# Fitting a minibinder to a DUF7041 domain

A leucine sits at the end of a short helical stretch, with loops nearby offering backbone for hydrogen bonds. It anchors our site on a DUF7041 domain-containing protein from Nephilidae, which a 69-residue minibinder meets with two helices.

Target: MEDISAVKIPAFVSSDPTLWFGMLESTFELAIPKPITDERTKYNYCVAHLSPVAAMAVRDVILSPGSTNPYSKLKEEVMPDAVKVKARKFANF

Starting binder: MSRKEELREILRRLRKVRRIAIRIFDYYDRKREENGYSPSEEEAETIEQLLDQVDYKIEKALKLLEELA

Folding the sequences together gives this model.
């Protein structure tokens, strides 16, 4: 770890995508001099580090330009449907 | 914002991330003890690299702050 300004993106964790996104977002907070907050920049880092299998599963999102929140959309598509439903139910409690 | 103030803000952010990384590490360590769970090599290495990255940046930021004192 030789350059303080560089970020080291964690390897994709296919067994637990929720963990990976948590670590990825923590890595965005490690950016110097200021955290990475731009949706397009986060998207580019995410796409570059998805496994080939995960990238193929969200191919349509990757090939569809023009989203206003590209990282948020990509994150939703990578997350399993059961996790999305469960998280929504918890928010209602 | 002065250079000192910028570095103090960076340190606050880095310490916050460090707490998150430690909680993730502790979660997996506790799972192993309770259930004989063995995280994948990928999971274990990724969590450790995140903690190493944040500790390195904290150390460098503290040295830079000291030089400005």
């Amino acid at each position: 770890m030789e350059d303080i300004s560089a970020v080291k993106i964690p390897a994709f964790v296919s067994s637990d995508p929720t963990l990976w996104f948590g670590m990825l977002e923590s890595t965005f907070e490690l950016a110097i001099p200021k955290p990475i907050t731009d949706e397009r920049t986060k998207y580019n880092y995410c796409v570059a580090h998805l496994s080939p299998v995960a990238a193929m599963a969200v191919r349509d999102v990757i090939l569809s330009p023009g989203s206003t929140n590209p990282y948020s959309k990509l994150k939703e598509e990578v997350m399993p449907d059961a996790v999305k439903v469960k998280a929504r139910k918890f928010a209602n409690f | 914002m002065s250079r000192k103030e910028e570095l103090r803000e960076i340190l606050r952010r880095l310490r916050k991330v460090r707490r998150i990384a430690i909680r993730i590490f502790d979660y997996y360590d506790r799972k192993r003890e309770e259930n004989g769970y063995s995280p994948s090599e990928e999971e274990a290495e990724t969590i450790e690299q995140l903690l190493d990255q944040v500790d390195y940046k904290i150390e460098k930021a503290l040295k830079l702050l000291e030089e400005l004192a």

The structures and binding effects here, however plausible, are computed rather than measured. Each variant changes the incumbent, the best binder so far, and is compared with it.

## Y28F and E42L

Binder Y28 hydrogen-bonds to target D16 and touches L19, while E42 grazes target F12 and V13. Are these changes predicted to help binding? No, they hurt. No reliable pose emerges. Losing the tyrosine hydroxyl may matter, but either change could be responsible.

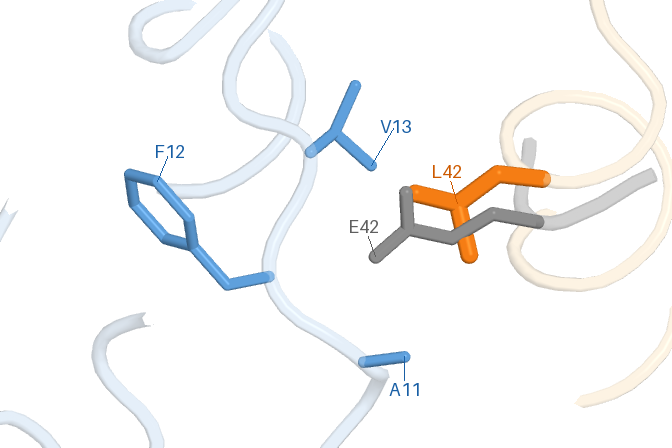
E42L near target A11, F12 and V13, with the old side chain gray, the new one orange and target residues blue. These views use one predicted model apiece and draw its polar contacts as dashes; the text counts only contacts that most of the models share.

## Q53E

Q53, on helix 2, hydrogen-bonds to the target's K8 backbone and touches K8 and L30. Is the variant predicted to bind tighter or looser? Much looser. Its placement is uncertain, perhaps because glutamate cannot donate a hydrogen bond as glutamine can.

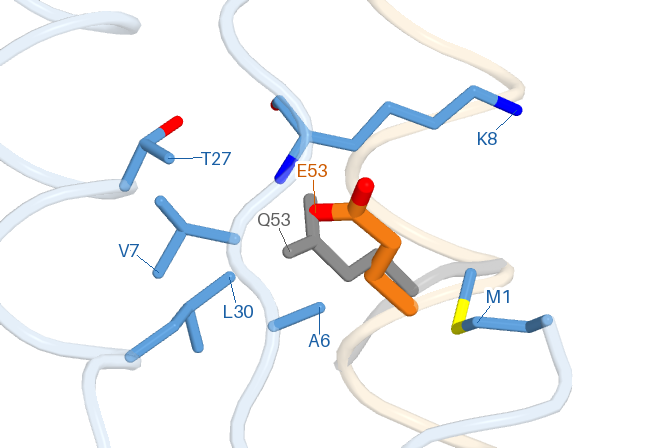
Q53E near target K8 and L30, overlaid on the earlier pose.

## K57I

K57 hydrogen-bonds to the backbone of target I4, A6 and L30 and lies against I4 and I32. What's the likely effect? A large predicted loss. The pose is unresolved, but isoleucine has no amine to offer backbone carbonyls, a plausible cause.

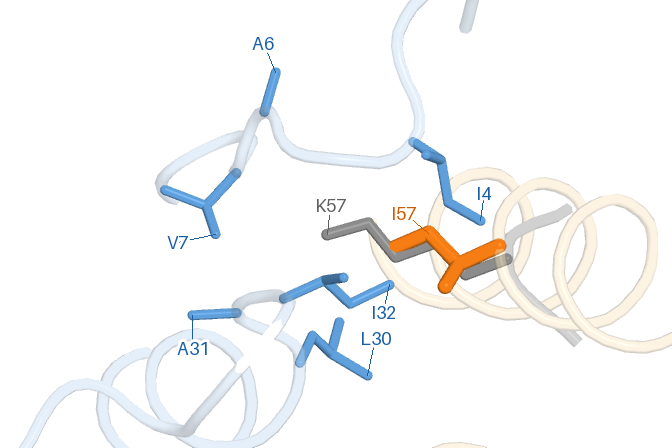
K57I near target I4, A6, L30 and I32, overlaid on the earlier pose.

## I20K

I20, on helix 1, only brushes target S26. Is lysine expected to benefit binding? Yes, and it makes the new incumbent. K20 forms a salt bridge with target E29, probably putting an underused position to work, and binder K57 now also rests against L30.

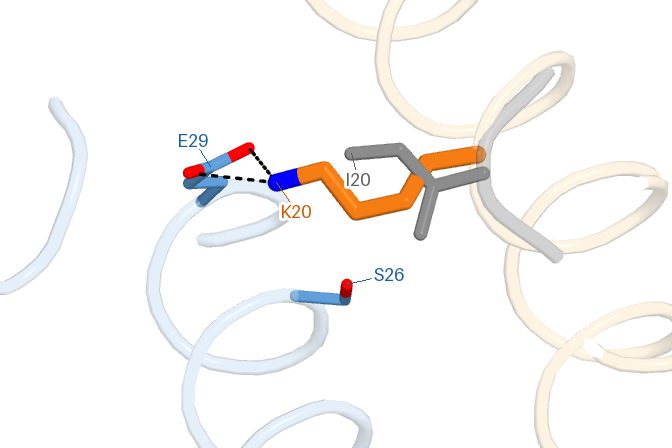
I20K beside target S26 and E29.

## E43K and Q53N

E43 touches target V13 and hydrogen-bonds to S15, while Q53 contacts target V7, K8 and L30 and bonds to K8's backbone. Tighter or looser in the prediction? Far looser. There is no dependable pose. Asparagine may be too short, though the charge reversal could also contribute.

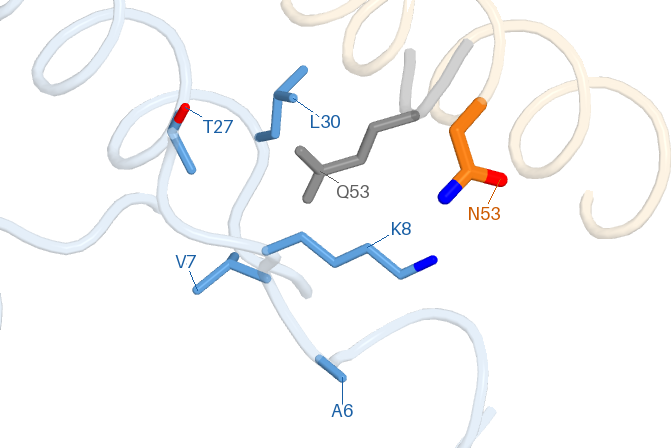
Q53N near target V7, K8 and L30, overlaid on the earlier pose.

## V17I and R32S

V17 nestles against target S26, E29 and L30, and binder R32 has no lasting contact. What should we expect? Weaker predicted binding. I17 keeps E29 and L30 but loses S26, and S32 stays unengaged. The larger side chain may fit poorly, though it isn't tested alone.

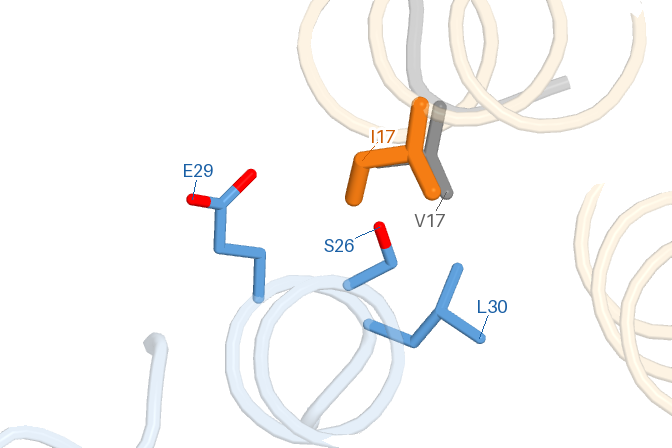
V17I against target S26, E29 and L30.

## E9A and A61V

Binder E9 makes no steady contact, and A61 grazes target I4. Does the pair improve modelled binding? Yes, and both carry forward. A9 remains off the interface and V61 just brushes target I32, so the contacts don't explain the gain.

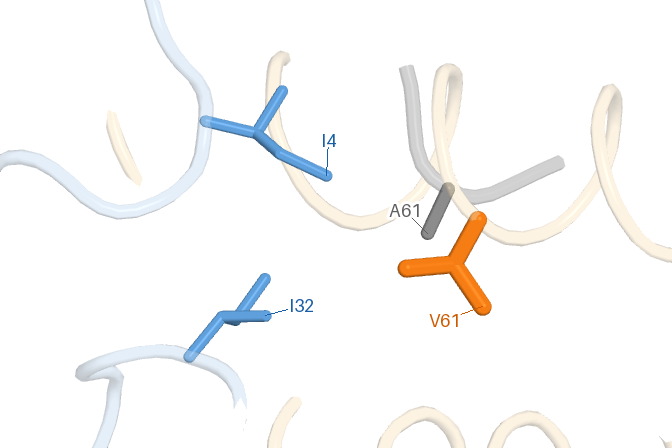
A61V near target I4 and I32.

## K20Y and K57M

K20 pairs with target E29, while K57 bonds to the target backbone at I4 and A6 and touches L30 and I32. Is predicted binding tighter or looser? Much looser. No trustworthy pose results. Methionine approximates lysine's shape, but both changes remove an amine, and either loss could matter.

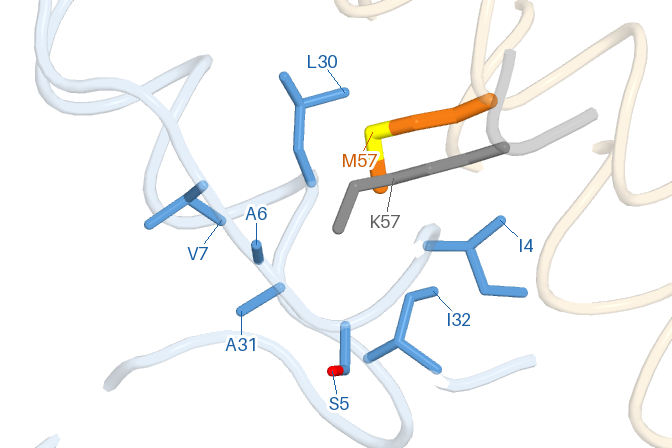
K57M near target I4, A6, L30 and I32.

## E42L and K57D

E42 skims target A11 and F12, and K57 holds the target's I4 and A6 backbone. What's the likely result? A steep drop in predicted binding. The pose is again uncertain. A short, negative aspartate should suit backbone carbonyls poorly, although L42 may share the blame.

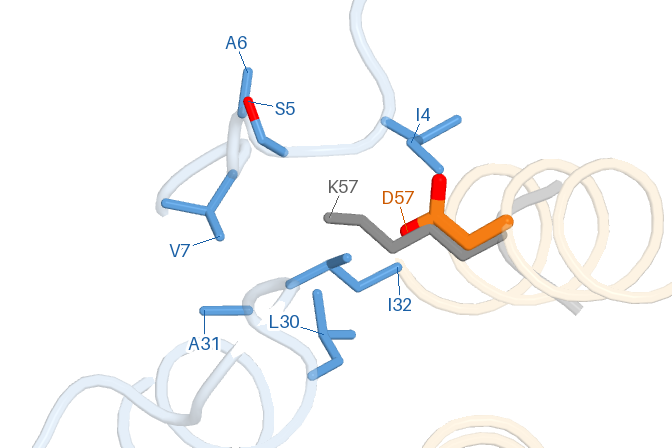
K57D near target I4, A6, L30 and I32, overlaid on the earlier pose.

## I10F and K57L

Binder I10 rests against target I32 and P33, and K57 bonds to the target backbone nearby. Are these changes computed to be beneficial? No, they are strongly detrimental. The binder shifts, with F10 meeting target A6 and L30, and L57 touching only A6. Some contacts appear elsewhere, but K20's salt bridge and R13's bond to target P33 vanish. Added bulk and the missing amine may both unseat it.

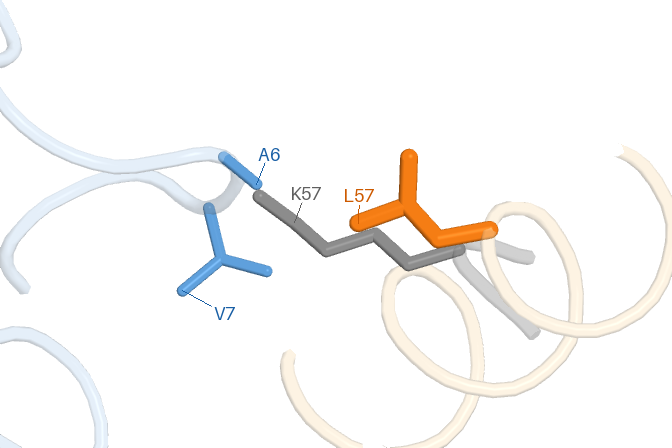
K57L near target A6 and V7, with the old binder overlaid on the new pose.

## I10L and V17D

I10 contacts target I32 and P33, and V17 covers target S26, E29 and L30. Is the modelled grip tighter or looser? Far looser. The binder sits differently, with L10 taking V17's former partners and D17 beside target L19. An acid next to E29 and the nonpolar L30 may disfavor the old pose.

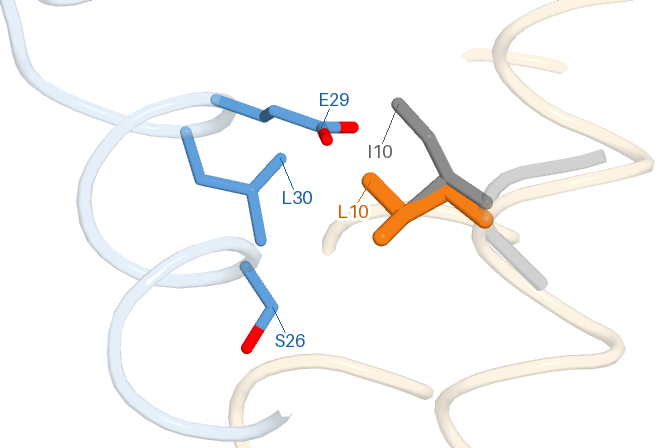
I10L against target S26, E29 and L30, with the old binder overlaid on the new pose.

## E43Q and Q49E

E43 touches target V13 and bonds to S15, while Q49 has no stable partner. What's the likely effect? A predicted gain, so both join the incumbent. Q43 hydrogen-bonds to target D16 and touches L19, and E49 remains unengaged. Binder E42 takes over V13 and S15 and Y28 regains its D16 bond, though the K20–E29 and K31–D16 salt bridges to the target disappear. Removing an acid near D16 plausibly helps, but neither change is isolated.

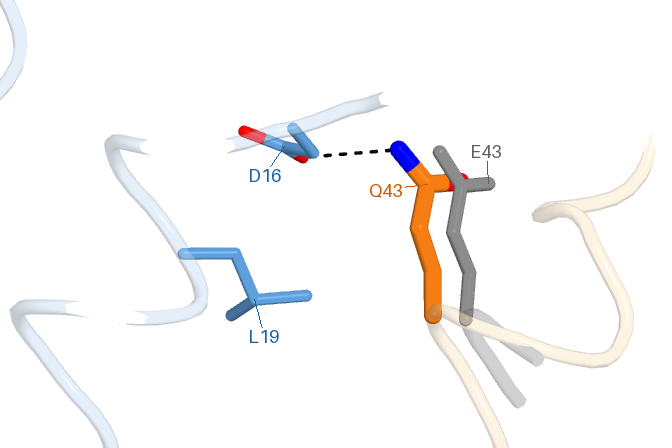
E43Q beside target D16 and L19, with the old binder overlaid on the new pose.

## L14V and I24M

L14 leans on target L30, and I24 on target M23 and F93. Do these changes aid predicted binding? No, they weaken it. V14 still reaches L30, while M24 keeps M23 and trades F93 for G22. Binder I10 and T46 also shed contacts, suggesting a less snug fit.

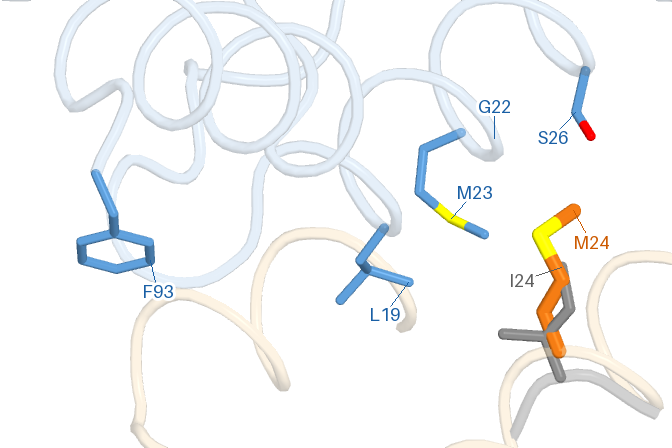
I24M near target G22, M23 and F93.

## E42L and Q43K

E42 now touches target V13 and bonds to S15, while Q43 engages target D16 and L19. Tighter or looser, as computed? Looser. K43 forms a salt bridge with D16, but L42 has no lasting contact, and binder I24, T46 and L50 each lose a partner. The new bridge apparently cannot offset these losses.

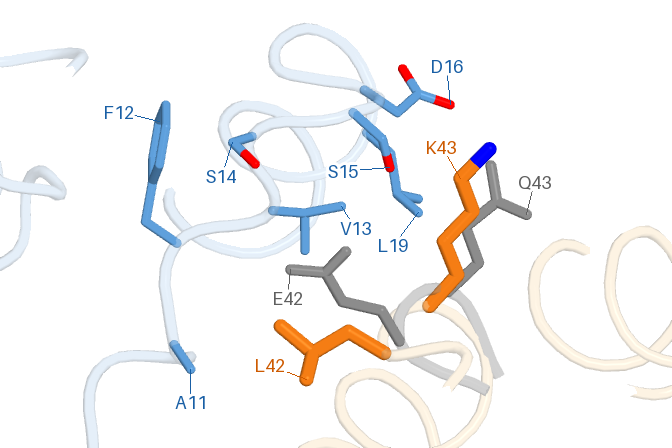
Q43K and E42L near target V13, S15, D16 and L19.

## E34D and T46G

E34 has no regular target contact, whereas T46 sits among target V13, L19 and M23. What's the likely outcome? A predicted loss. D34 stays unengaged, G46 hardly reaches M23, and binder I24 and I47 lose M23 too. Glycine probably leaves a gap and may loosen the helix.

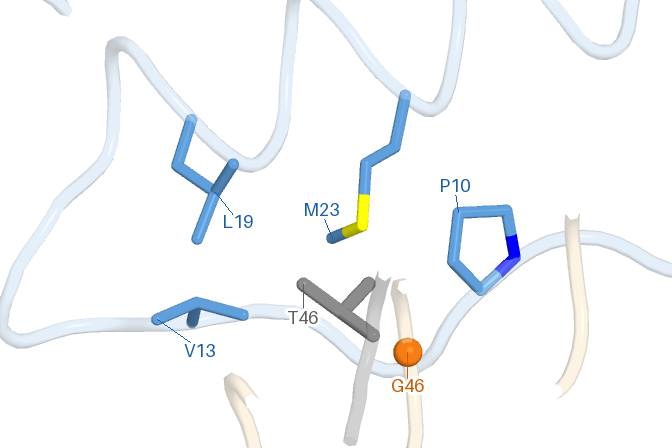
T46G near target V13, L19 and M23.

## Y27W and K57I

Y27 lies against target F90, while K57 bonds to the target backbone at I4, A6 and L30 and touches I32. Is the pair predicted to help? No, it hurts badly. W27 loses F90, and I57 contacts L30 and I32 without hydrogen bonds. Since K57I alone was also very costly, nonpolar contact seems a poor substitute for the amine.

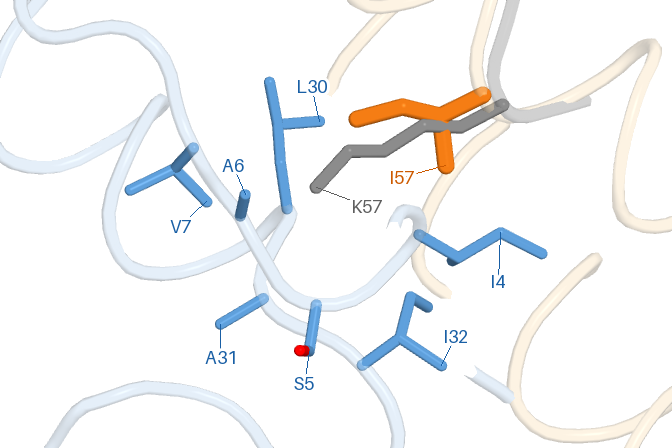
K57I near target I4, A6, L30 and I32.

## What this target wants

The best design carries E9A, I20K, E43Q, Q49E and A61V. It is predicted to bind far better than the start, with a confidently modelled interface.

Final binder: MSRKEELRAILRRLRKVRRKAIRIFDYYDRKREENGYSPSEEQAETIEELLDQVDYKIEKVLKLLEELA

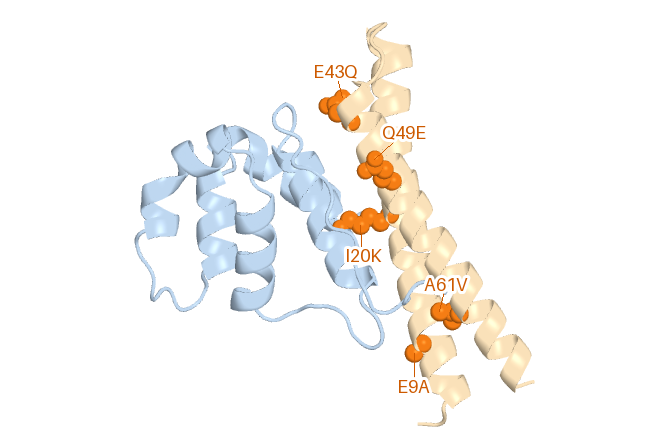
The final complex, with the target pale blue, the binder pale orange and side chains that differ from the start as orange spheres.

Above all, the predictions favor long hydrogen-bond donors facing the target's backbone: binder K57 for I4, A6 and L30, and Q53 for K8. Every variant replacing either fares far worse. Binder R13 also bonds to backbone, at target E29, A31 and P33, though it is never varied.

They also favor close-fitting, mostly nonpolar side chains. Binder L14, V17, L50 and V54 surround target L30 and its neighbors, I10 meets I32, and I24, T46 and I47 cover M23. Binder Y27 adds an aromatic contact with target F90.

At the polar edge, the favored design presents Y28 and a neutral Q43 to target D16, and E42 to S15. Lysine beats isoleucine at binder position 20, although its salt bridge does not persist.

The predictions argue against nonpolar residues at 57 and acids at 53. More tentatively, since these come from paired changes, they discourage an acid at 17 or 57, leucine at 42, glycine at 46, and resizing side chains that already fit.